How does an antibody hold on to a surface where acidic side chains, histidines and small nonpolar patches lie side by side? Covering a nonpolar patch releases water favorably, but covering a charge is costly unless it finds a partner. That is the problem posed by the loops and strands of our target, a cupin domain-containing protein from Halobacteria. All the complexes here are computed models, and all the binding outcomes are predictions drawn from them rather than measurements.

Here is the target sequence: MSPSVVSLDDLDGDPHAAVFPGEEPKTVRLTLDAGESVPAHQHPGRTVVCHVLSGEVEMALGDDEVTVGAGEVARFDGGQDISPTAVEPSVALLVLAERPE

And here is the starting binder, an antibody Fv: VH: QVQLPESGPRLVKPSETLSLTCSVSGESIDAANRYWTWIRQHPGKGLEWIGNINGDDMIVYSPSLKTRLTISIDTSKNQFYLRLNSATAADTAVYYCARHYSYRSRSEGYIYVMDVWGQGTTVTVSS VL: DIVMTQSPLSLPVTPGEPASISCRSSQSLVDRNGKNRLDWYLQKPGQSPQLLIYLVSNRFSGVPDRFSGSGSGTYFTLKISRVEAEDVGVYYCMQNNPFLVTFGQGTKVEIK

Modelled complex:
């Protein structure tokens, strides 16, 4: 695999933009305006690593909720309902890692 | 081109699971910027969006069906699936699969279109 | 949830005459980039739906120029400048959020 460098600002797509389309590791830029949410969704078979680059995101995770601020990293199971809501304008990087068998 | 034939049982008994398959031909189901979509149309009524799934295993369900609904994907078979538990007569409909495709236009920004539809399959939920 | 309301629900037309269909959304369809995410679909009798207009006013490939769309915010219009027999069917507006898609009830266009 040759190295790739991608500027997150150049990506197309909102609220999700694929960083390396069609390739592993599955990597996504999440962009949300203040108060904006993604409806509940799942990533079955994946562990999600979420790094908030700017802003603050409230993550609804099944029956739980966590708040992730700029510079923080969250890790959670993709096989549950996931719904992020931005407290303020936010950008996050998501890596959807394959779970070991 | 891309084609999306639907298949599955035409008759489902109440309380059983409604199960449908969409077979994707003409491209890989895990190609980027595709949201593989289920839509239904009740007899004499309009279109209802059910949910979608993409090659990154992102799944979105219609809130009204979410508690009974499972959408899944099998990239090795190039297929995606609909399962609707505890079927009732109210689930009688024509079921379509569709490709919700996205791309960037310099003049219009980011664009989403449902540009390819299956032929539809009628499912009746009856004793 | 965004509710899409079409008017009229039934539209008998005479061939060669214009037709106009309206679509109203319960919330603004303007996205974060200033674009109104409103599309129009046609379902001809016995067929699957087909895309006509995307982002309010852009005709999809192969769509005749007698079809035009306009509007912004919460109110949108599809016009057919001169209806032809092949234009009969049910027209749907759709708000195009890929994470929560909503259709209008449909407008049945038929020859009177």
């Amino acid at each position: 695999m040759s190295p790739s460098v991608v500027s997150l600002d150049d990506l197309d797509g909102d609220p999700h933009a694929a960083v390396f389309p069609g390739e592993e590791p599955k990597t996504v830029r999440l962009t949300l305006d203040a108060g904006e949410s993604v409806p509940a969704h799942q990533h079955p078979g994946r562990t999600v690593v979420c790094h908030v680059l700017s802003g603050e995101v409230e993550m609804a995770l099944g029956d739980d909720e966590v708040t992730v601020g700029a510079g923080e990293v969250a890790r959670f199971d993709g096989g549950q309902d996931i719904s992020p809501t931005a407290v303020e304008p936010s950008v996050a990087l998501l890596v959807l890692a394959e779970r070991p068998e | 081109q891309v084609q999306l034939p639907e298949s599955g049982p035409r008759l489902v008994k109440p309380s059983e699971t409604l199960s449908l398959t969409c077979s994707v031909s003409g491209e890989s189901i895990d190609a980027a910027n595709r949201y593989w979509t289920w839509i239904r149309q009740h007899p004499g009524k309009g279109l209802e969006w059910i949910g979608n799934i993409n090659g990154d295993d992102m799944i979105v369900y219609s809130p009204s069906l979410k508690t009974r609904l499972t959408i899944s994907i099998d990239t090795s078979k190039n297929q995606f699936y609909l399962r609707l538990n505890s079927a009732t007569a109210a689930d009688t409909a024509v079921y379509y699969c569709a490709r919700h495709y996205s791309y960037r236009s310099r003049s219009e920004g980011y664009i989403y279109v449902m540009d390819v539809w299956g032929q539809g399959t009628t499912v009746t939920v009856s004793s | 949830d965004i509710v899409m309301t079409q008017s009229p629900l039934s539209l008998p037309v005479t061939p060669g005459e214009p037709a106009s269909i309206s679509c109203r959304s319960s919330q603004s369809l303007v996205d974060r980039n200033g674009k109104n995410r409103l599309d129009w679909y046609l379902q001809k009798p016995g067929q699957s739906p087909q895309l006509l207009i995307y982002l309010v006013s852009n005709r999809f490939s192969g769509v005749p120029d007698r079809f035009s769309g306009s509007g912004s915010g919460t109110y949108f219009t599809l016009k057919i400048s001169r209806v032809e027999a092949e234009d009969v069917g049910v027209y749907y507006c759709m708000q195009n959020n890929p994470f929560l898609v909503t259709f209008g009830q449909g407008t049945k266009v038929e020859i009177k």

Numbering runs sequentially along each chain, without a standard antibody scheme. I call binder residues heavy-chain or light-chain. At the start, heavy-chain CDR-H2 lies against target H41 through P44 and forms a salt bridge with R46, while the light chain reaches target P15, D33 and P39.

Trial 1 combines heavy-chain I59W and Y61H, and the predicted chance of binding stays about the same. The tryptophan keeps the isoleucine's backbone hydrogen bond with target Q42 and its contact with P44, and adds packing against Q42. The histidine hydrogen-bonds to target D81, where the tyrosine has no steady partner. Added contacts need not add up to a gain, and neither mutation is kept.

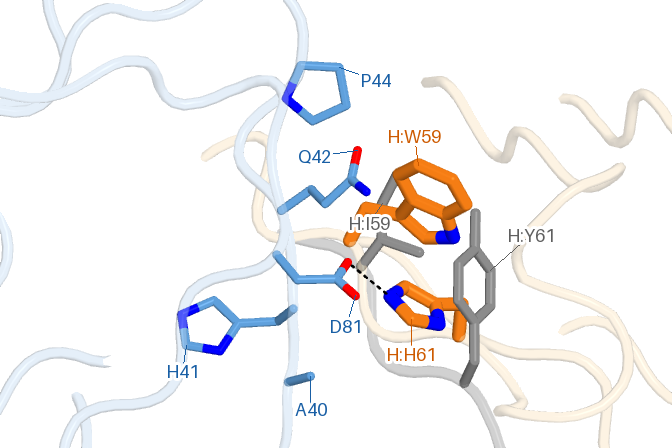
Heavy-chain I59W and Y61H near target Q42, P44 and D81, with old side chains gray, new ones orange and target residues blue. Throughout, dashed lines are the polar contacts of just the one model drawn; the text counts only contacts that most of the models share.

Trial 2, heavy-chain V60F, is expected to hurt. The valine, in CDR-H2, only grazes target A40 and H41, and with phenylalanine the model cannot place the binder reliably. Perhaps there is too little room for a ring, so the valine stays.

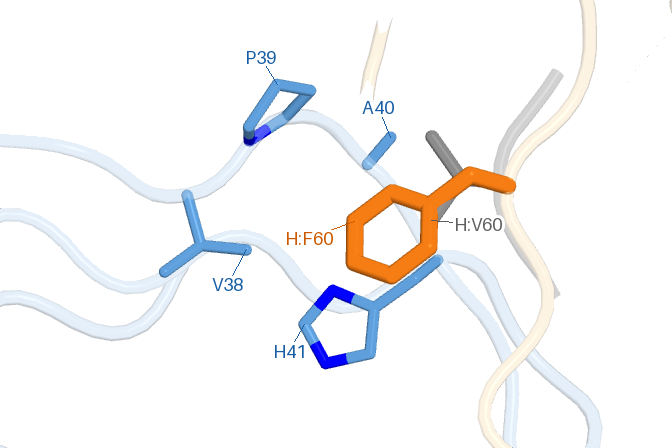
Heavy-chain V60F beside target V38 through H41.

Trial 3 pairs heavy-chain Y61H with light-chain F99Y and leaves binding about as likely, by the model. In CDR-L3, the new tyrosine retains the phenylalanine's contacts with target P15 and P39, adds V38 and H16, and hydrogen-bonds to H16. The histidine merely brushes target Q42 this time. Despite further contacts elsewhere, we stay with the starting design.

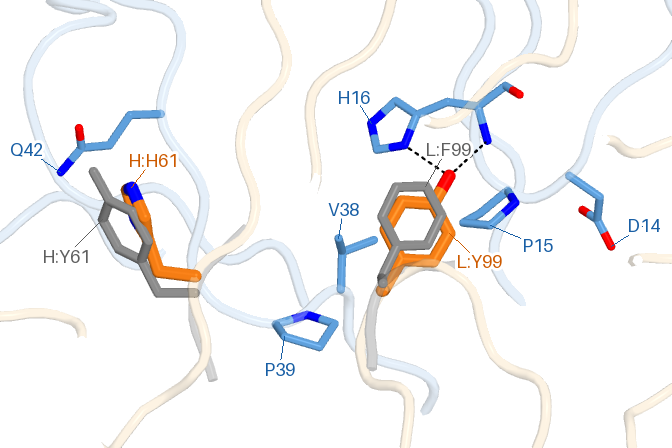
Light-chain F99Y and heavy-chain Y61H with target P15, H16, V38, P39 and Q42.

In trial 4, heavy-chain G55M and V60I together make little predicted difference. Methionine preserves the glycine's backbone hydrogen bond to target K26 and reaches P21, while isoleucine rests more fully on target H41 than valine does. The effects may both be small, or they may cancel. Neither mutation goes forward.

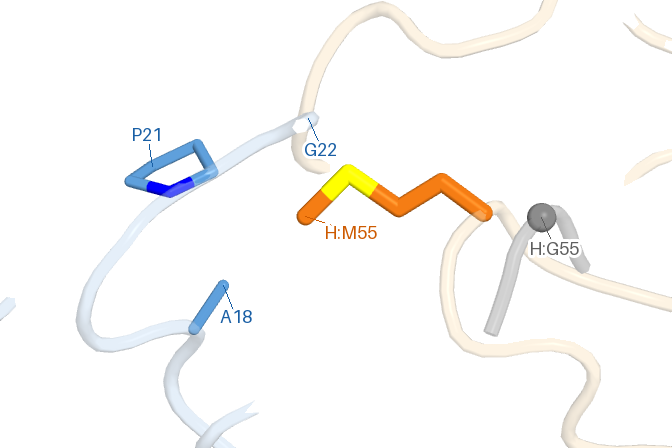
Heavy-chain G55M near target A18, P21 and G22.

Trial 5 makes heavy-chain D56V, and the model finds this design more likely to bind. The aspartate's contact is a backbone hydrogen bond to target H43, whereas the valine settles against target A18 and V28. Both are nonpolar strand residues, so a reasonable inference is that a small hydrocarbon suits this spot better than a carboxylate. CDR-H1 also engages, with heavy-chain D30 meeting target P21 and heavy-chain A32 meeting target H16 and A17. This becomes the best design so far.

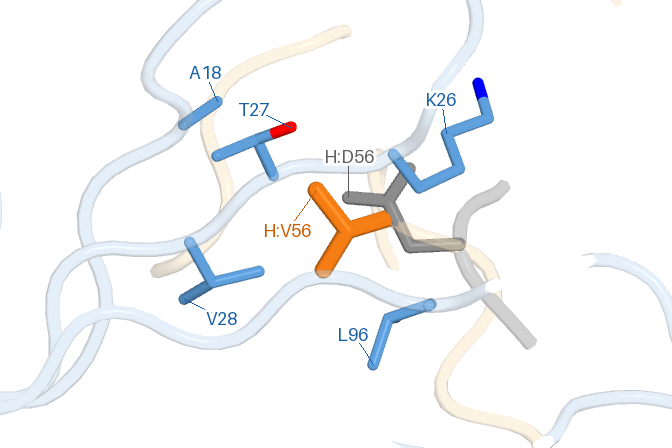
Heavy-chain D56V among target A18, K26, V28 and L96.

Trial 6 introduces heavy-chain A32P, which lowers the predicted chance of binding. Alanine lies along target H16, A17 and A18, but proline touches D12 instead. Hydrogen bonds from the heavy chain to target H16 and D14 disappear, as does a contact with G13. Proline's constrained backbone may reshape the loop, and we keep the alanine.

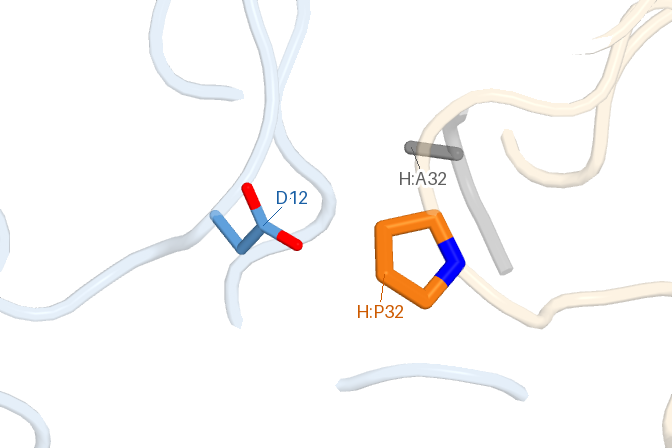
Heavy-chain A32P near target D12, with the old binder laid onto the new pose.

Trial 7, heavy-chain S102R, is expected to hurt badly. This CDR-H3 serine hydrogen-bonds to the backbone of target D14, and with arginine no dependable arrangement of the complex emerges. Acidic neighbors might seem to invite a positive charge, but a long side chain probably cannot fit where a short hydroxyl reaches the backbone. The serine remains.

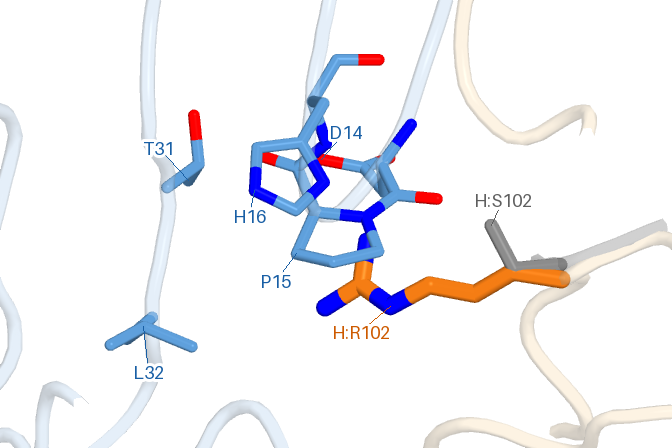
Heavy-chain S102R near target D14, P15, H16 and T31, with the variant laid onto the earlier design's pose.

With heavy-chain D30L in trial 8, the predicted outlook hardly moves. Aspartate touches target P21, leucine touches both P21 and G22, and heavy-chain N33 gains a backbone hydrogen bond with target H16. The position seems to accept quite different chemistry, and the mutation is not retained.

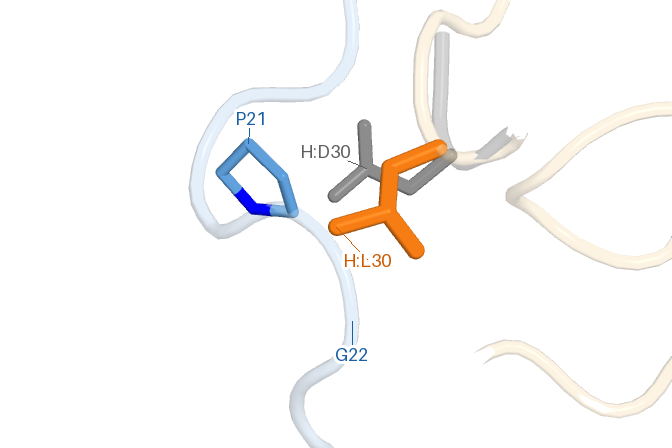
Heavy-chain D30L beside target P21 and G22.

Trial 9 joins heavy-chain G55A to light-chain N33H, giving a design that is less likely to bind, by the model. Alanine keeps the backbone bond to target K26, but histidine trades the asparagine's packing against target E36 for a faint touch on D33. The binder shifts, gaining light-chain contacts with target D33 and P15 while CDR-H1 loses target H16, A17 and P21. We cannot assign the loss to either mutation, and both are dropped.

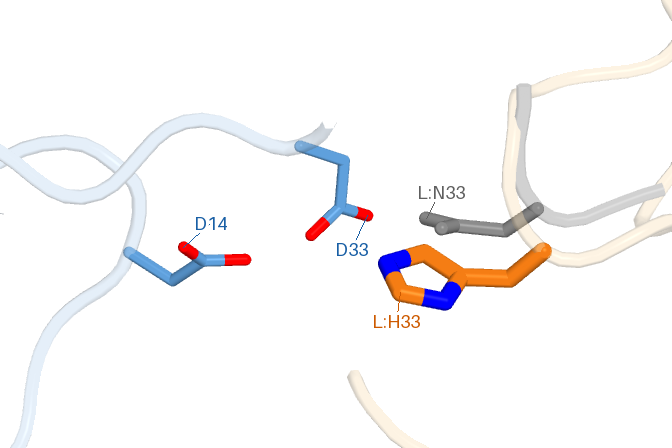
Light-chain N33H near target D14 and D33, with the old binder laid onto the new pose.

In trial 10, heavy-chain S102K makes binding far less likely in the model. Where serine bonds to the backbone of target D14, lysine leaves the complex without a trustworthy placement. Both long, positive replacements behave alike, which supports a need for something compact, although size and charge are not separated. Again the serine stays.

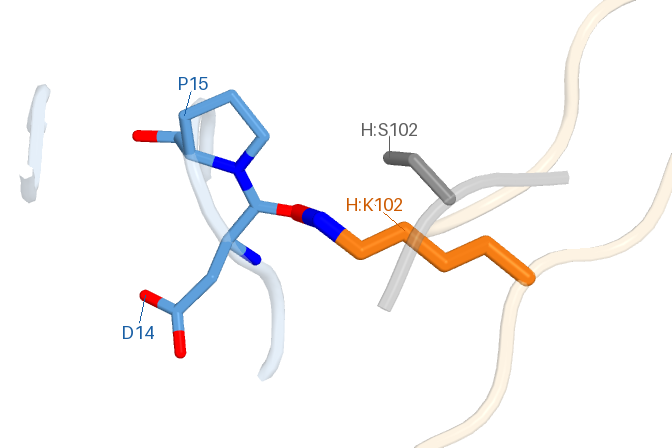
Heavy-chain S102K beside target D14 and P15.

Trial 11 combines heavy-chain Y112N and light-chain N33F, and the pair is expected to hurt. The heavy-chain position loses its slight touch on target P15, and the light-chain phenylalanine only skims E36, against which asparagine packs. CDR-H3 also gives up hydrogen bonds to the backbone of target D14 and T31. Either mutation could be responsible, and neither is kept.

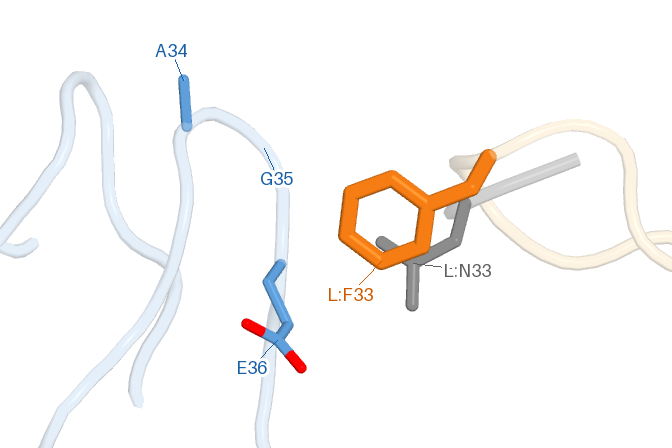
Light-chain N33F near target A34, G35 and E36, with the old binder laid onto the new pose.

Trial 12 makes heavy-chain V60A, which is expected to help greatly. In the best design so far, valine rests against target H41, yet alanine has no steady target contact, and heavy-chain Y35 even loses its hydrogen bond to target H16. The contacts do not explain this gain. Less bulk might let CDR-H2 sit more comfortably, which fits the phenylalanine result, though isoleucine shows no penalty in its paired trial. We carry V60A forward alongside D56V.

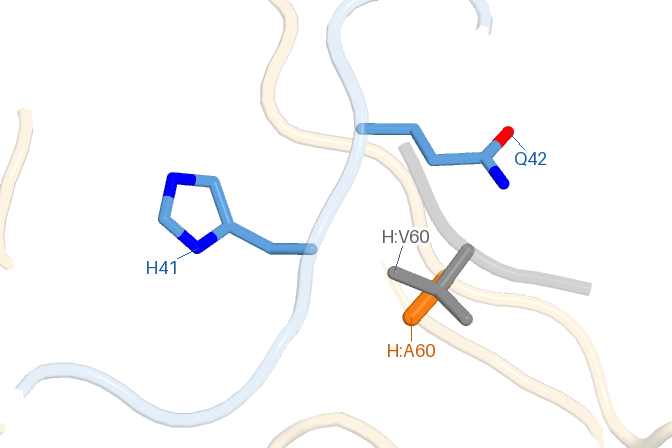
Heavy-chain V60A beside target H41 and Q42.

Trial 13 brings heavy-chain N33G and light-chain N33R, and the predicted chance of binding falls sharply. Glycine loses the asparagine's contact with target G13, and its CDR-H1 neighbors let go of target H16, A17 and P21. On the light chain, both old and new side chains make only glancing contact around target A34 and E36. The larger structural change is in the heavy chain, but this pair alone cannot settle the cause. Both are discarded.

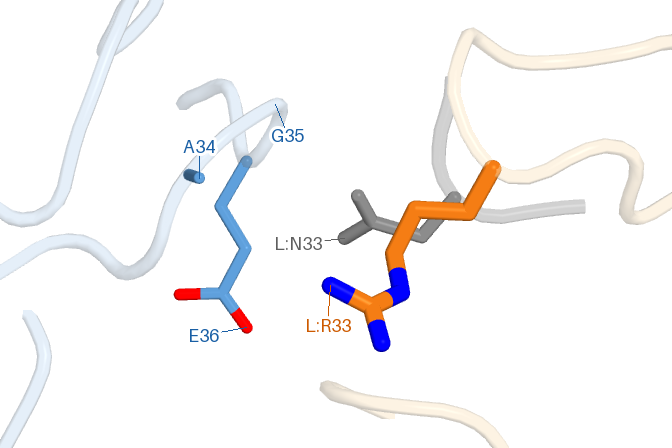
Light-chain N33R near target A34, G35 and E36.

Trial 14 pairs heavy-chain Y110V with light-chain R32G, and the result is more likely to bind, by the model. In CDR-H3, valine keeps the tyrosine's contact with target P15 but gives up E36 and a hydrogen bond to the S37 backbone. In CDR-L1, glycine loses the arginine's packing against target S37 and its hydrogen bond to T85, and just grazes G35 and S37. The lost contacts do not account for a gain, though large side chains can cost more to accommodate than they return. The mutations share the credit, and both enter the best design so far.

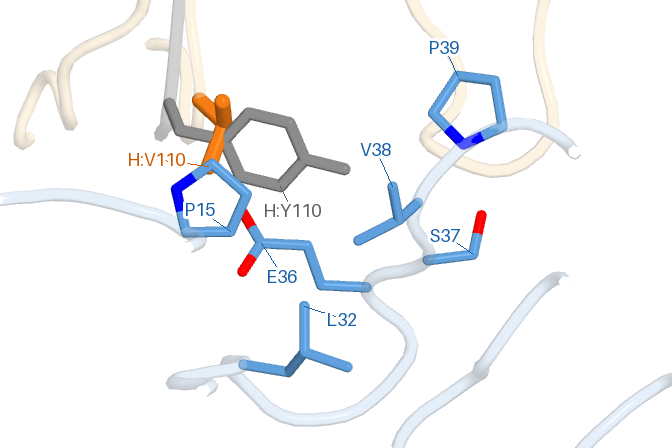
Heavy-chain Y110V with target P15, E36, S37 and P39.

In trial 15, heavy-chain A32E is expected to do considerable harm. Glutamate keeps target A17, reaches G13 and hydrogen-bonds to the A18 backbone, but lacks the alanine's contact with H16. Meanwhile the heavy chain loses its hold on target P21 and G22. As with proline, a larger residue seems to disturb the surrounding fit, so alanine stays.

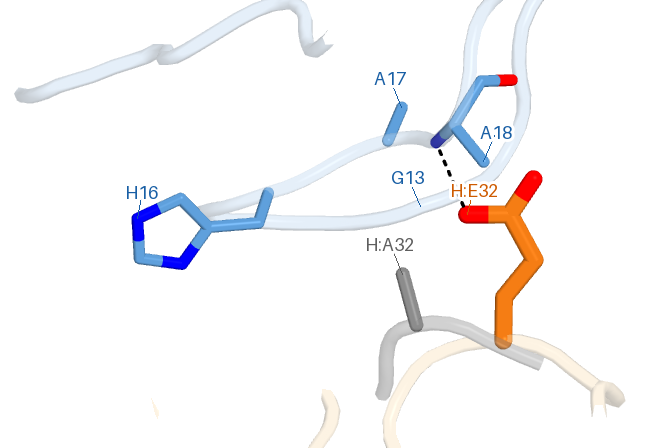
Heavy-chain A32E near target G13, H16, A17 and A18, with the old binder laid onto the new pose.

Trial 16 makes heavy-chain N33G alone, and the model finds binding much less likely. The contact with target G13 disappears again, and neighboring residues lose target H16, A17 and G22. This mutation is therefore enough for a large predicted loss without light-chain N33R. Glycine may leave CDR-H1 too flexible to hold its position, and we retain the asparagine.

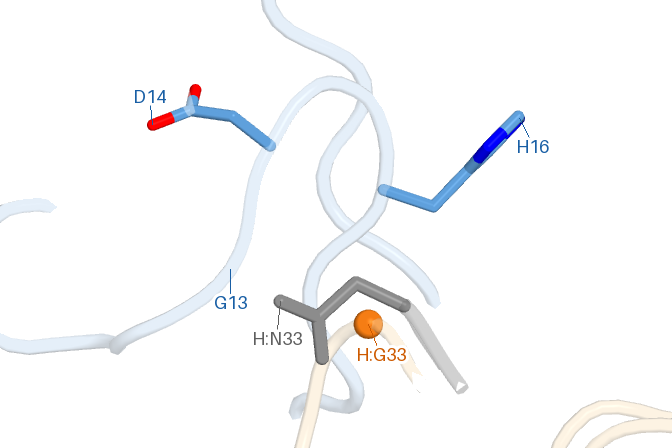
Heavy-chain N33G beside target G13, D14 and H16.

Trial 17, heavy-chain G55N, is expected to hurt a great deal. The backbone hydrogen bond to target K26 gives way to a marginal contact with A18, and CDR-H1 loses packing against target H16, P21 and G22. Size alone is a poor explanation, since methionine is tolerated in an earlier pair, and both methionine and alanine keep the K26 bond. Asparagine's polar amide may be ill suited here. The glycine stays.

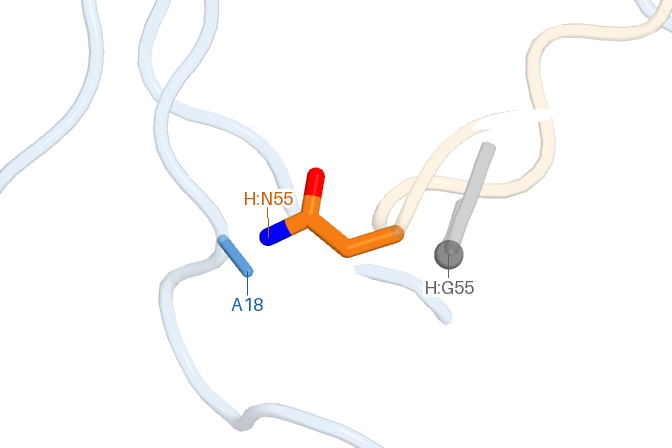
Heavy-chain G55N near target A18.

Trial 18 introduces light-chain F99I, and binding becomes less likely, by the model. Phenylalanine spans target P39 and H41, while isoleucine reaches only P39. Gains elsewhere, including a salt bridge from heavy-chain K66 to target D81, do not compensate. Together with the tolerated tyrosine, this suggests that a flat aromatic ring suits the surface, and phenylalanine is kept.

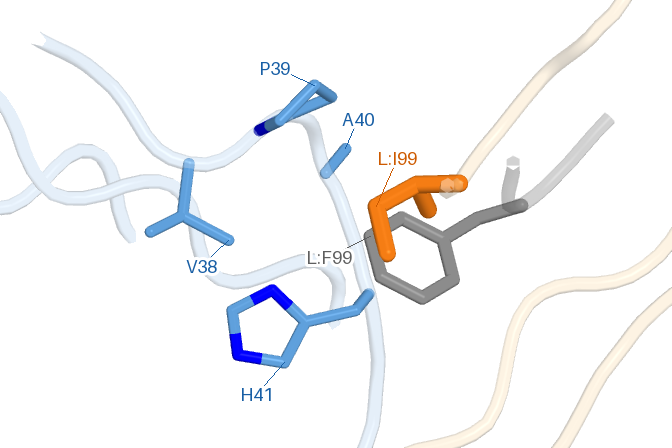
Light-chain F99I beside target V38 through H41.

The best design overall is the one from trial 14, carrying heavy-chain D56V, V60A and Y110V with light-chain R32G. By the model, it is far more likely to bind than the starting antibody, and its interface is predicted with confidence.

Its sequence is: VH: QVQLPESGPRLVKPSETLSLTCSVSGESIDAANRYWTWIRQHPGKGLEWIGNINGVDMIAYSPSLKTRLTISIDTSKNQFYLRLNSATAADTAVYYCARHYSYRSRSEGVIYVMDVWGQGTTVTVSS VL: DIVMTQSPLSLPVTPGEPASISCRSSQSLVDGNGKNRLDWYLQKPGQSPQLLIYLVSNRFSGVPDRFSGSGSGTYFTLKISRVEAEDVGVYYCMQNNPFLVTFGQGTKVEIK

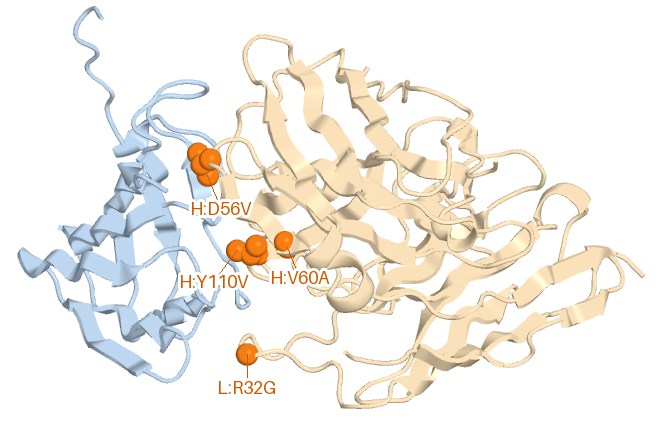
The whole final complex, with the target pale blue, the binder pale orange and the side chains that differ from the start as orange spheres.

So what does this target want from a binder? The predictions favor a CDR-H2 that lies along target H41 through P44, held by backbone hydrogen bonds, the nonpolar side chains of heavy-chain M58 and I59, and a salt bridge from heavy-chain D57 to target R46. In that loop they favor glycine at 55, bonded to target K26, a small hydrophobic residue at 56, facing target V28, and alanine at 60. In CDR-H1 they favor alanine at 32 against the target strand and asparagine at 33 beside target G13, while position 30 is more forgiving.

In CDR-H3, the modeled interface uses serine at 102 to reach the backbone of target D14, and heavy-chain R104, never varied here, to pair with the acidic target residues D14, D33 and E36. Valine at heavy-chain 110 and glycine at light-chain 32 are favored as a pair. Light-chain N33 meets target E36 and S37, and light-chain 99 does best with an aromatic ring over target P39 and H41.

The predictions argue against long positive side chains at heavy-chain 102 and, in the same chain, against proline or glutamate at 32, glycine at 33, asparagine at 55 and phenylalanine at 60. Above all, they caution against adding bulk just to gain contacts, since on this surface they tend to favor compact side chains that leave the neighboring loops in place.